Interviewer: Which surface of the target does the binder cover?

Designer: It covers a strand and a neighboring helix of a HicB-like antitoxin domain-containing protein from candidate-phyla bacteria. All structures and outcomes here are computed, so they are plausible but unconfirmed by measurement.

Interviewer: The target sequence is: MQLNLTSQIWKEGKMYVSYNPELDISTCGRTLNEAKKNLKEAIEAFLEEAEKMGTLKQILKESGFVLEKRKWQAPEFLGWERIPIAI

The starting nanobody is: QVQLQESGGGLVQAGGSLRLSCAKSGRTSGTYAMGWFRQAPGKEREFVAAISFIGGRTNYADSVKGRFTILRDKGMNTAYLQMNSLEPEDTAVYYCAAGFVRRLRGPLYVFWGQGTQVTVSS

This is the structural model for those sequences.
């Protein structure tokens, strides 16, 4: 099964935090590349454990994935933007 | 697999202190959440404390707030539970758990230790 999932990365102090909004999984790293690698590894481990436990289908459904023609489809990613706010 | 090894349990008098330790080993990538749960005889397992290795955020059950402190090491592989002002009601098997940090749905604990007994005598 192949999925294309979102990686959001930002800096908190000296730490790079990575987040996958489709599965709600977060990781971190000391560099941008480390945070990207760690997120990929965490998603893979999470899905592997969910499959072993027999909970994968339920988790995907709860996360907004839909089963189309025997393939899971992630929620459609349409983009992002930064919204300036003055207070 | 991720393997968890608890230590530090034992017998202590009421009002005393213990420190539990949990070492995470094996294939640990992706598991940035650790926590402690406990189970007294005849009761369901209950949450005690949790820590995220992302930013160090902690959460506690109301029954242990102010008495218990969860800590982590720099290496992201060990969590500790400092238990002060112990009461007989704290008697239970304490389990270490590890899992995935989720931002909206809370941590998902998938890996569990074998448990360590804490007994608080009057």
């Amino acid at each position: 099964m192949q999925l294309n999932l979102t990686s959001q990365i930002w800096k908190e102090g000296k730490m790079y935090v990575s987040y996958n909004p489709e599965l709600d999984i977060s990781t971190c790293g000391r560099t941008l590349n480390e945070a990207k690698k760690n997120l990929k590894e965490a998603i893979e481990a999470f899905l592997e454990e969910a499959e072993k436990m027999g909970t994968l289908k339920q988790i995907l459904k709860e996360s907004g994935f839909v089963l189309e023609k025997r393939k899971w489809q992630a929620p459609e990613f349409l983009g992002w933007e930064r919204i300036p706010i003055a207070i | 697999q991720v393997q968890l090894q608890e230590s530090g349990g034992g017998l202590v008098q009421a009002g005393g202190s213990l420190r539990l330790s949990c070492a995470k080993s094996g294939r640990t990538s992706g598991t940035y959440a650790m926590g402690w749960f406990r189970q007294a005889p005849g009761k369901e397992r209950e949450f005690v404390a949790a820590i995220s290795f992302i930013g160090g955020r902690t959460n506690y059950a109301d029954s242990v707030k102010g008495r218990f402190t969860i800590l982590r090491d720099k290496g992201m592989n060990t969590a500790y539970l400092q238990m002060n002002s112990l009461e007989p009601e704290d008697t239970a098997v304490y389990y270490c758990a590890a899992g995935f940090v989720r931002r909206l749905r809370g941590p998902l604990y998938v890996f569990w230790g074998q448990g360590t007994q804490v007994t608080v005598s009057s």

Numbering is sequential along each chain, and the parent is the best design so far. What do the nanobody replacements G30T in CDR1 and L108V in CDR3 do?

Designer: The variant is predicted to bind better and becomes the parent. Gly30 only grazes target Ala42, whereas threonine rests against Glu41, Ala42 and Ala45 on that helix. Shortening Leu108 loosens its contact with target Phe46. Threonine may fill a gap, but the two effects aren't separated.

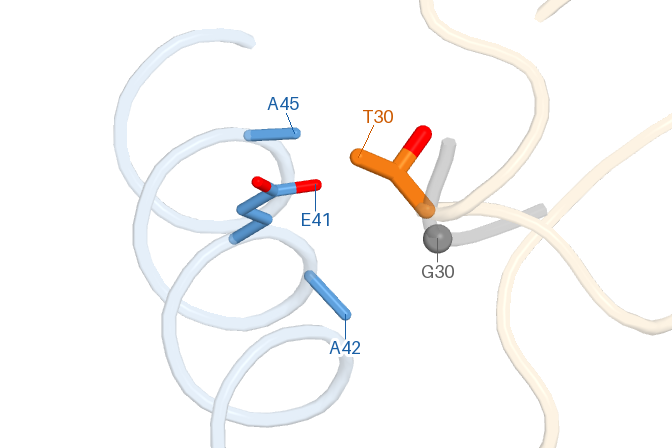
G30T beside target Glu41, Ala42 and Ala45, with the old residue in gray, the new in orange and the target in blue. These views use one predicted model apiece and draw its polar contacts as dashes; the text follows the consensus of the predictions, so the two can differ.

Interviewer: What about I54T in CDR2?

Designer: Predicted affinity decreases sharply. Ile54 lies against target strand residues Val17, Ser26, Thr27 and Cys28. With threonine, no reliable complex emerges, suggesting that this patch needs a larger, nonpolar side chain.

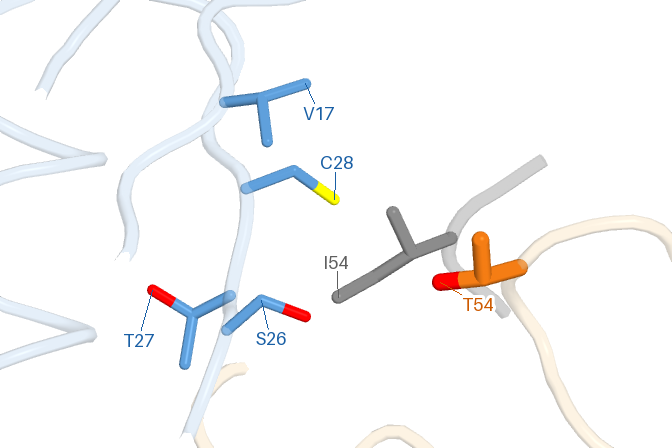
I54T with target Val17, Ser26, Thr27 and Cys28.

Interviewer: And F100G with R102T, both in CDR3?

Designer: This pair is predicted to bind far worse. In the parent, Phe100 covers target Ala45 and Phe46, while Arg102 leans on target Asp24 and Ile25. The variant has no dependable placement, perhaps because it loses support on both helix and strand.

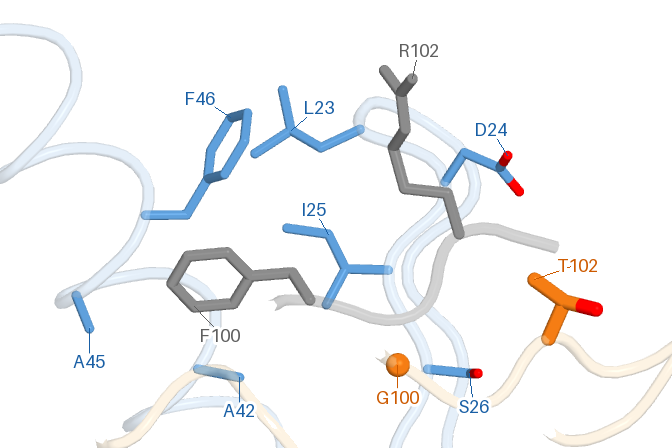
F100G and R102T near target Asp24, Ile25, Ala45 and Phe46.

Interviewer: How does F100L fare alone?

Designer: It is predicted to bind much worse, with an uncertain position on the target. Leucine is still hydrophobic, so the helix patch apparently prefers a broad aromatic ring.

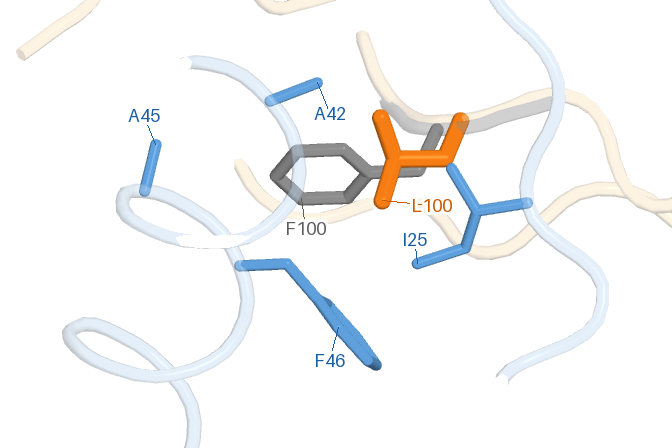
F100L with target Ile25, Ala42, Ala45 and Phe46.

Interviewer: What happens with S29R in CDR1?

Designer: Predicted affinity hardly changes, and the parent stays. Ser29 hydrogen-bonds to target Glu41, whereas arginine sits near the like charge of target Lys37. That hydrogen bond seems dispensable.

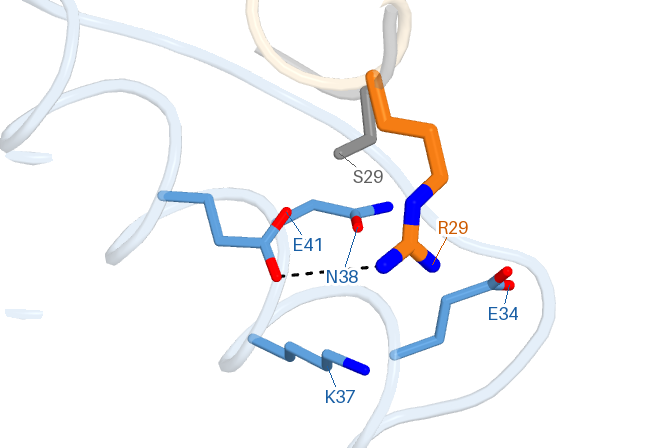
S29R near target Glu34, Lys37, Asn38 and Glu41.

Interviewer: What if F100L is paired with R103M?

Designer: Predicted affinity decreases steeply, and no trustworthy arrangement appears. The parent's Arg103 touches target Trp10 and Tyr19, and its backbone hydrogen-bonds to target Asp24. F100L alone already brings a large loss, so methionine's effect is unknown.

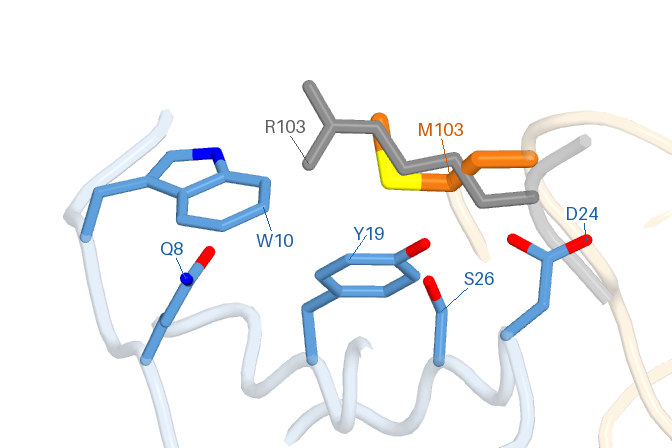
R103M with target Trp10, Tyr19 and Asp24.

Interviewer: Further along CDR3, what do L104Y and R105H do?

Designer: The variant is predicted to bind far worse. Tyrosine keeps leucine's contacts with target Asp24 and also reaches target Tyr19. Histidine still hydrogen-bonds to that aspartate, but loses arginine's salt bridge to it and the bond to target Leu23's backbone. Lost charge or awkwardly fitting rings could be responsible.

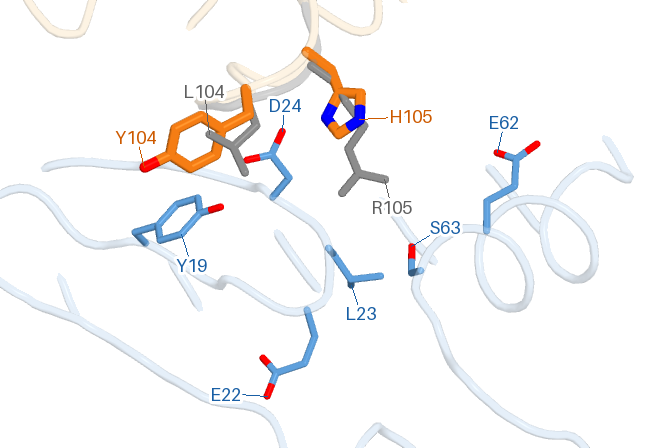
L104Y and R105H near target Tyr19, Leu23 and Asp24.

Interviewer: And V101K?

Designer: There is a large decrease in predicted affinity. Val101 pairs backbone to backbone with target Ser26, and the lysine variant cannot be placed reliably. Valine's branched side chain favors a strand shape, which may support that pairing.

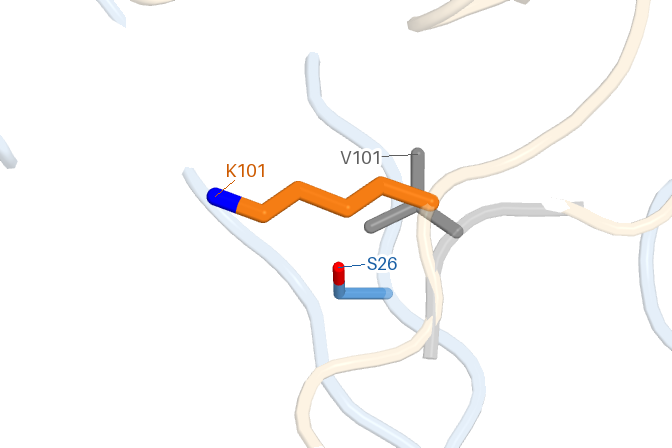
V101K beside target Ser26.

Interviewer: How about T30G, V108L and V110I together?

Designer: This combination is predicted to bind much worse. Leu108 regains fuller contact with target Phe46, and Ile110 meets target Glu49 and Met53 more closely than valine does. Glycine, however, gives up most of Thr30's helix contact. That fits a useful role for threonine without isolating it.

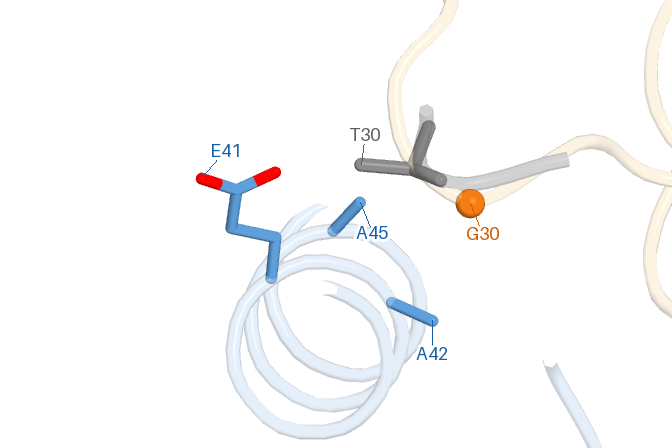
T30G with target Glu41, Ala42 and Ala45.

Interviewer: What comes of T30A with F100R?

Designer: Predicted affinity decreases greatly, leaving no credible complex. Alanine trims the side chain facing target Glu41, Ala42 and Ala45, and arginine brings charge to the nonpolar patch under the binder's Phe100. Either could hurt.

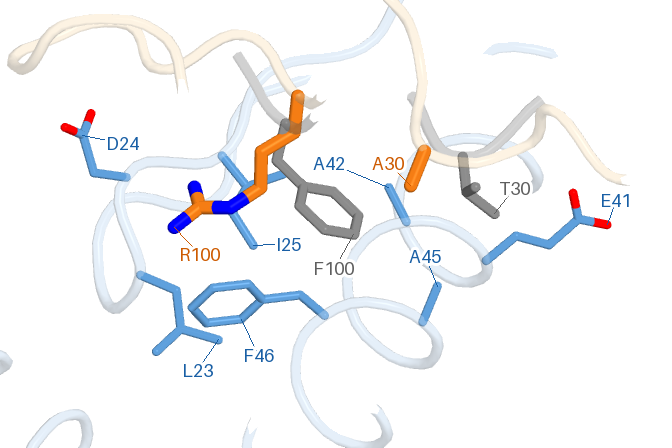
T30A and F100R near target Glu41, Ala42, Ala45 and Phe46.

Interviewer: And F100V, R102G and F111N?

Designer: That variant is predicted to bind far worse, and its placement is unresolved. It removes the rings that meet target Ala45, Phe46 and Glu49, along with the arginine lying on target Asp24 and Ile25. Lost packing is a likely cause, though each replacement's share is unclear.

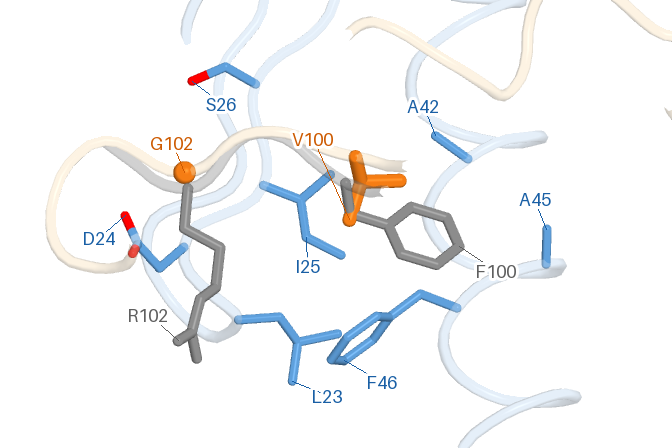
F100V and R102G with target Asp24, Ile25, Ala45 and Phe46.

Interviewer: What does R103P do?

Designer: Predicted affinity increases, making this the new parent. Arginine's contact with target Trp10 and its backbone bonds to target Asp24 disappear, but proline nestles against target Tyr19, Asp24 and Ser26. The binder's Arg102 also shifts from target Ile25 to Phe46. Proline has no backbone NH to donate, so its fit and rigidity may outweigh the lost bonds.

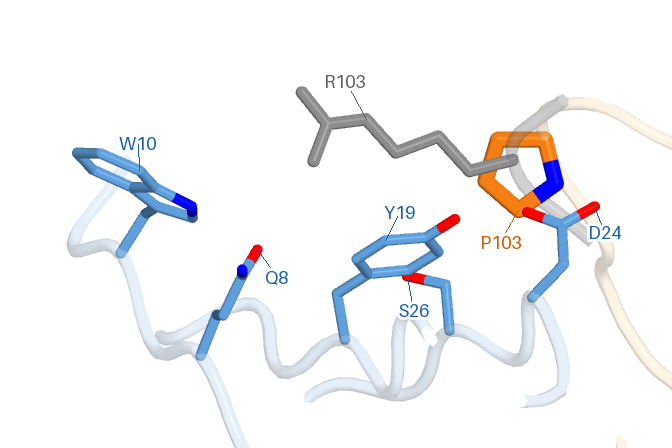
R103P near target Trp10, Tyr19, Asp24 and Ser26.

Interviewer: On that parent, what about R105M?

Designer: It is predicted to bind about equally well, so arginine stays. Methionine keeps the backbone bond and packing with target Asp24 while losing contact with target Glu62. In this parent, positive charge at that position appears unnecessary.

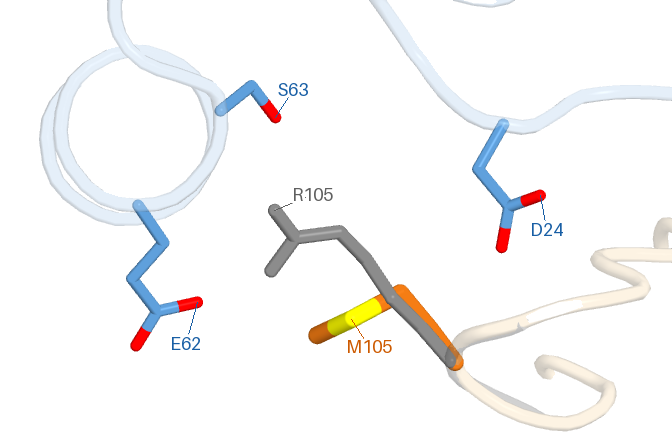
R105M with target Asp24, Glu62 and Ser63.

Interviewer: How does P103K compare?

Designer: The variant is predicted to bind worse. Lysine restores the backbone bonds to target Asp24 and still touches target Tyr19, but loses proline's packing against target Asp24 and Ser26. The binder's Arg102 also leaves target Phe46. Again, shape seems to matter more here than those bonds.

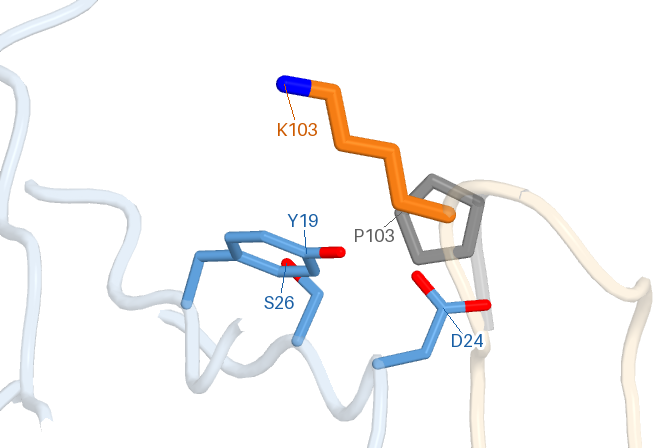
P103K beside target Tyr19, Asp24 and Ser26.

Interviewer: What about T30N with F100W?

Designer: Predicted affinity decreases. Tryptophan keeps phenylalanine's helix contacts and extends to target Glu49, while asparagine retains only target Ala42 from threonine's patch. The complex holds its arrangement, consistent with an aromatic preference at binder position 100, but either replacement could cause the decline.

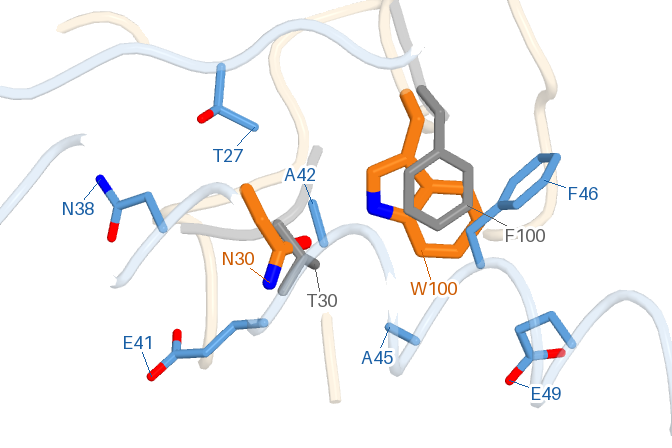
T30N and F100W near target Glu41, Ala42, Ala45, Phe46 and Glu49.

Interviewer: And F53L and G55N in CDR2, with L104K in CDR3?

Designer: This variant is predicted to bind better and becomes the parent. Binder positions 53 and 55 make no consistent target contact before or after, and Lys104 keeps leucine's backbone bond and packing with target Asp24. Elsewhere, hydrogen bonds to the backbones of target Cys28 and Glu62 are lost. The contacts don't explain the gain.

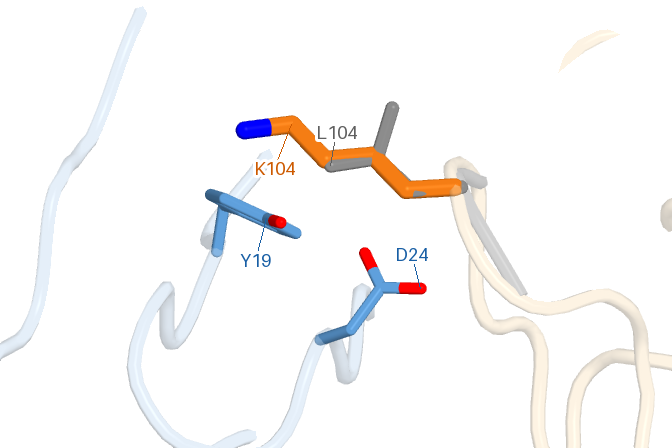
L104K with target Tyr19 and Asp24.

Interviewer: Which design is best overall?

Designer: That latest parent, carrying G30T, F53L, G55N, R103P, L104K and L108V. It is predicted to bind far better than the starting nanobody, with a confidently modelled interface.

Its sequence is: QVQLQESGGGLVQAGGSLRLSCAKSGRTSTTYAMGWFRQAPGKEREFVAAISLINGRTNYADSVKGRFTILRDKGMNTAYLQMNSLEPEDTAVYYCAAGFVRPKRGPVYVFWGQGTQVTVSS

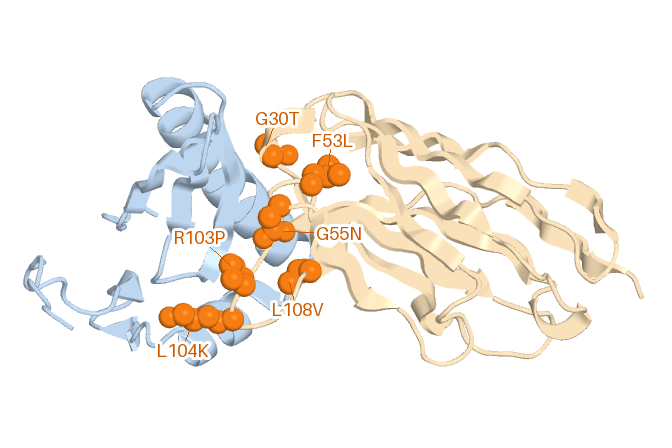
The final complex, with the target in pale blue, the binder in pale orange and side chains that differ from the start as orange spheres.

Interviewer: What does this target want from a binder?

Designer: The predictions favor covering helix and strand together. Against the helix, they favor the binder's aromatic Phe100 on target Ala42, Ala45 and Phe46, probably helped by a compact threonine at binder position 30. Along the strand, they favor nonpolar Ile54, Val101 paired with target Ser26, and rigid Pro103, with the backbone of binder residues 104 and 105 holding target Asp24.

Binder positions 29 and 105 tolerate some change. The predictions argue against nonaromatic residues at 100, threonine at 54, lysine at 101 or 103, and tyrosine with histidine at 104 and 105. Overall, they favor well-fitted packing over simply adding contacts or hydrogen bonds.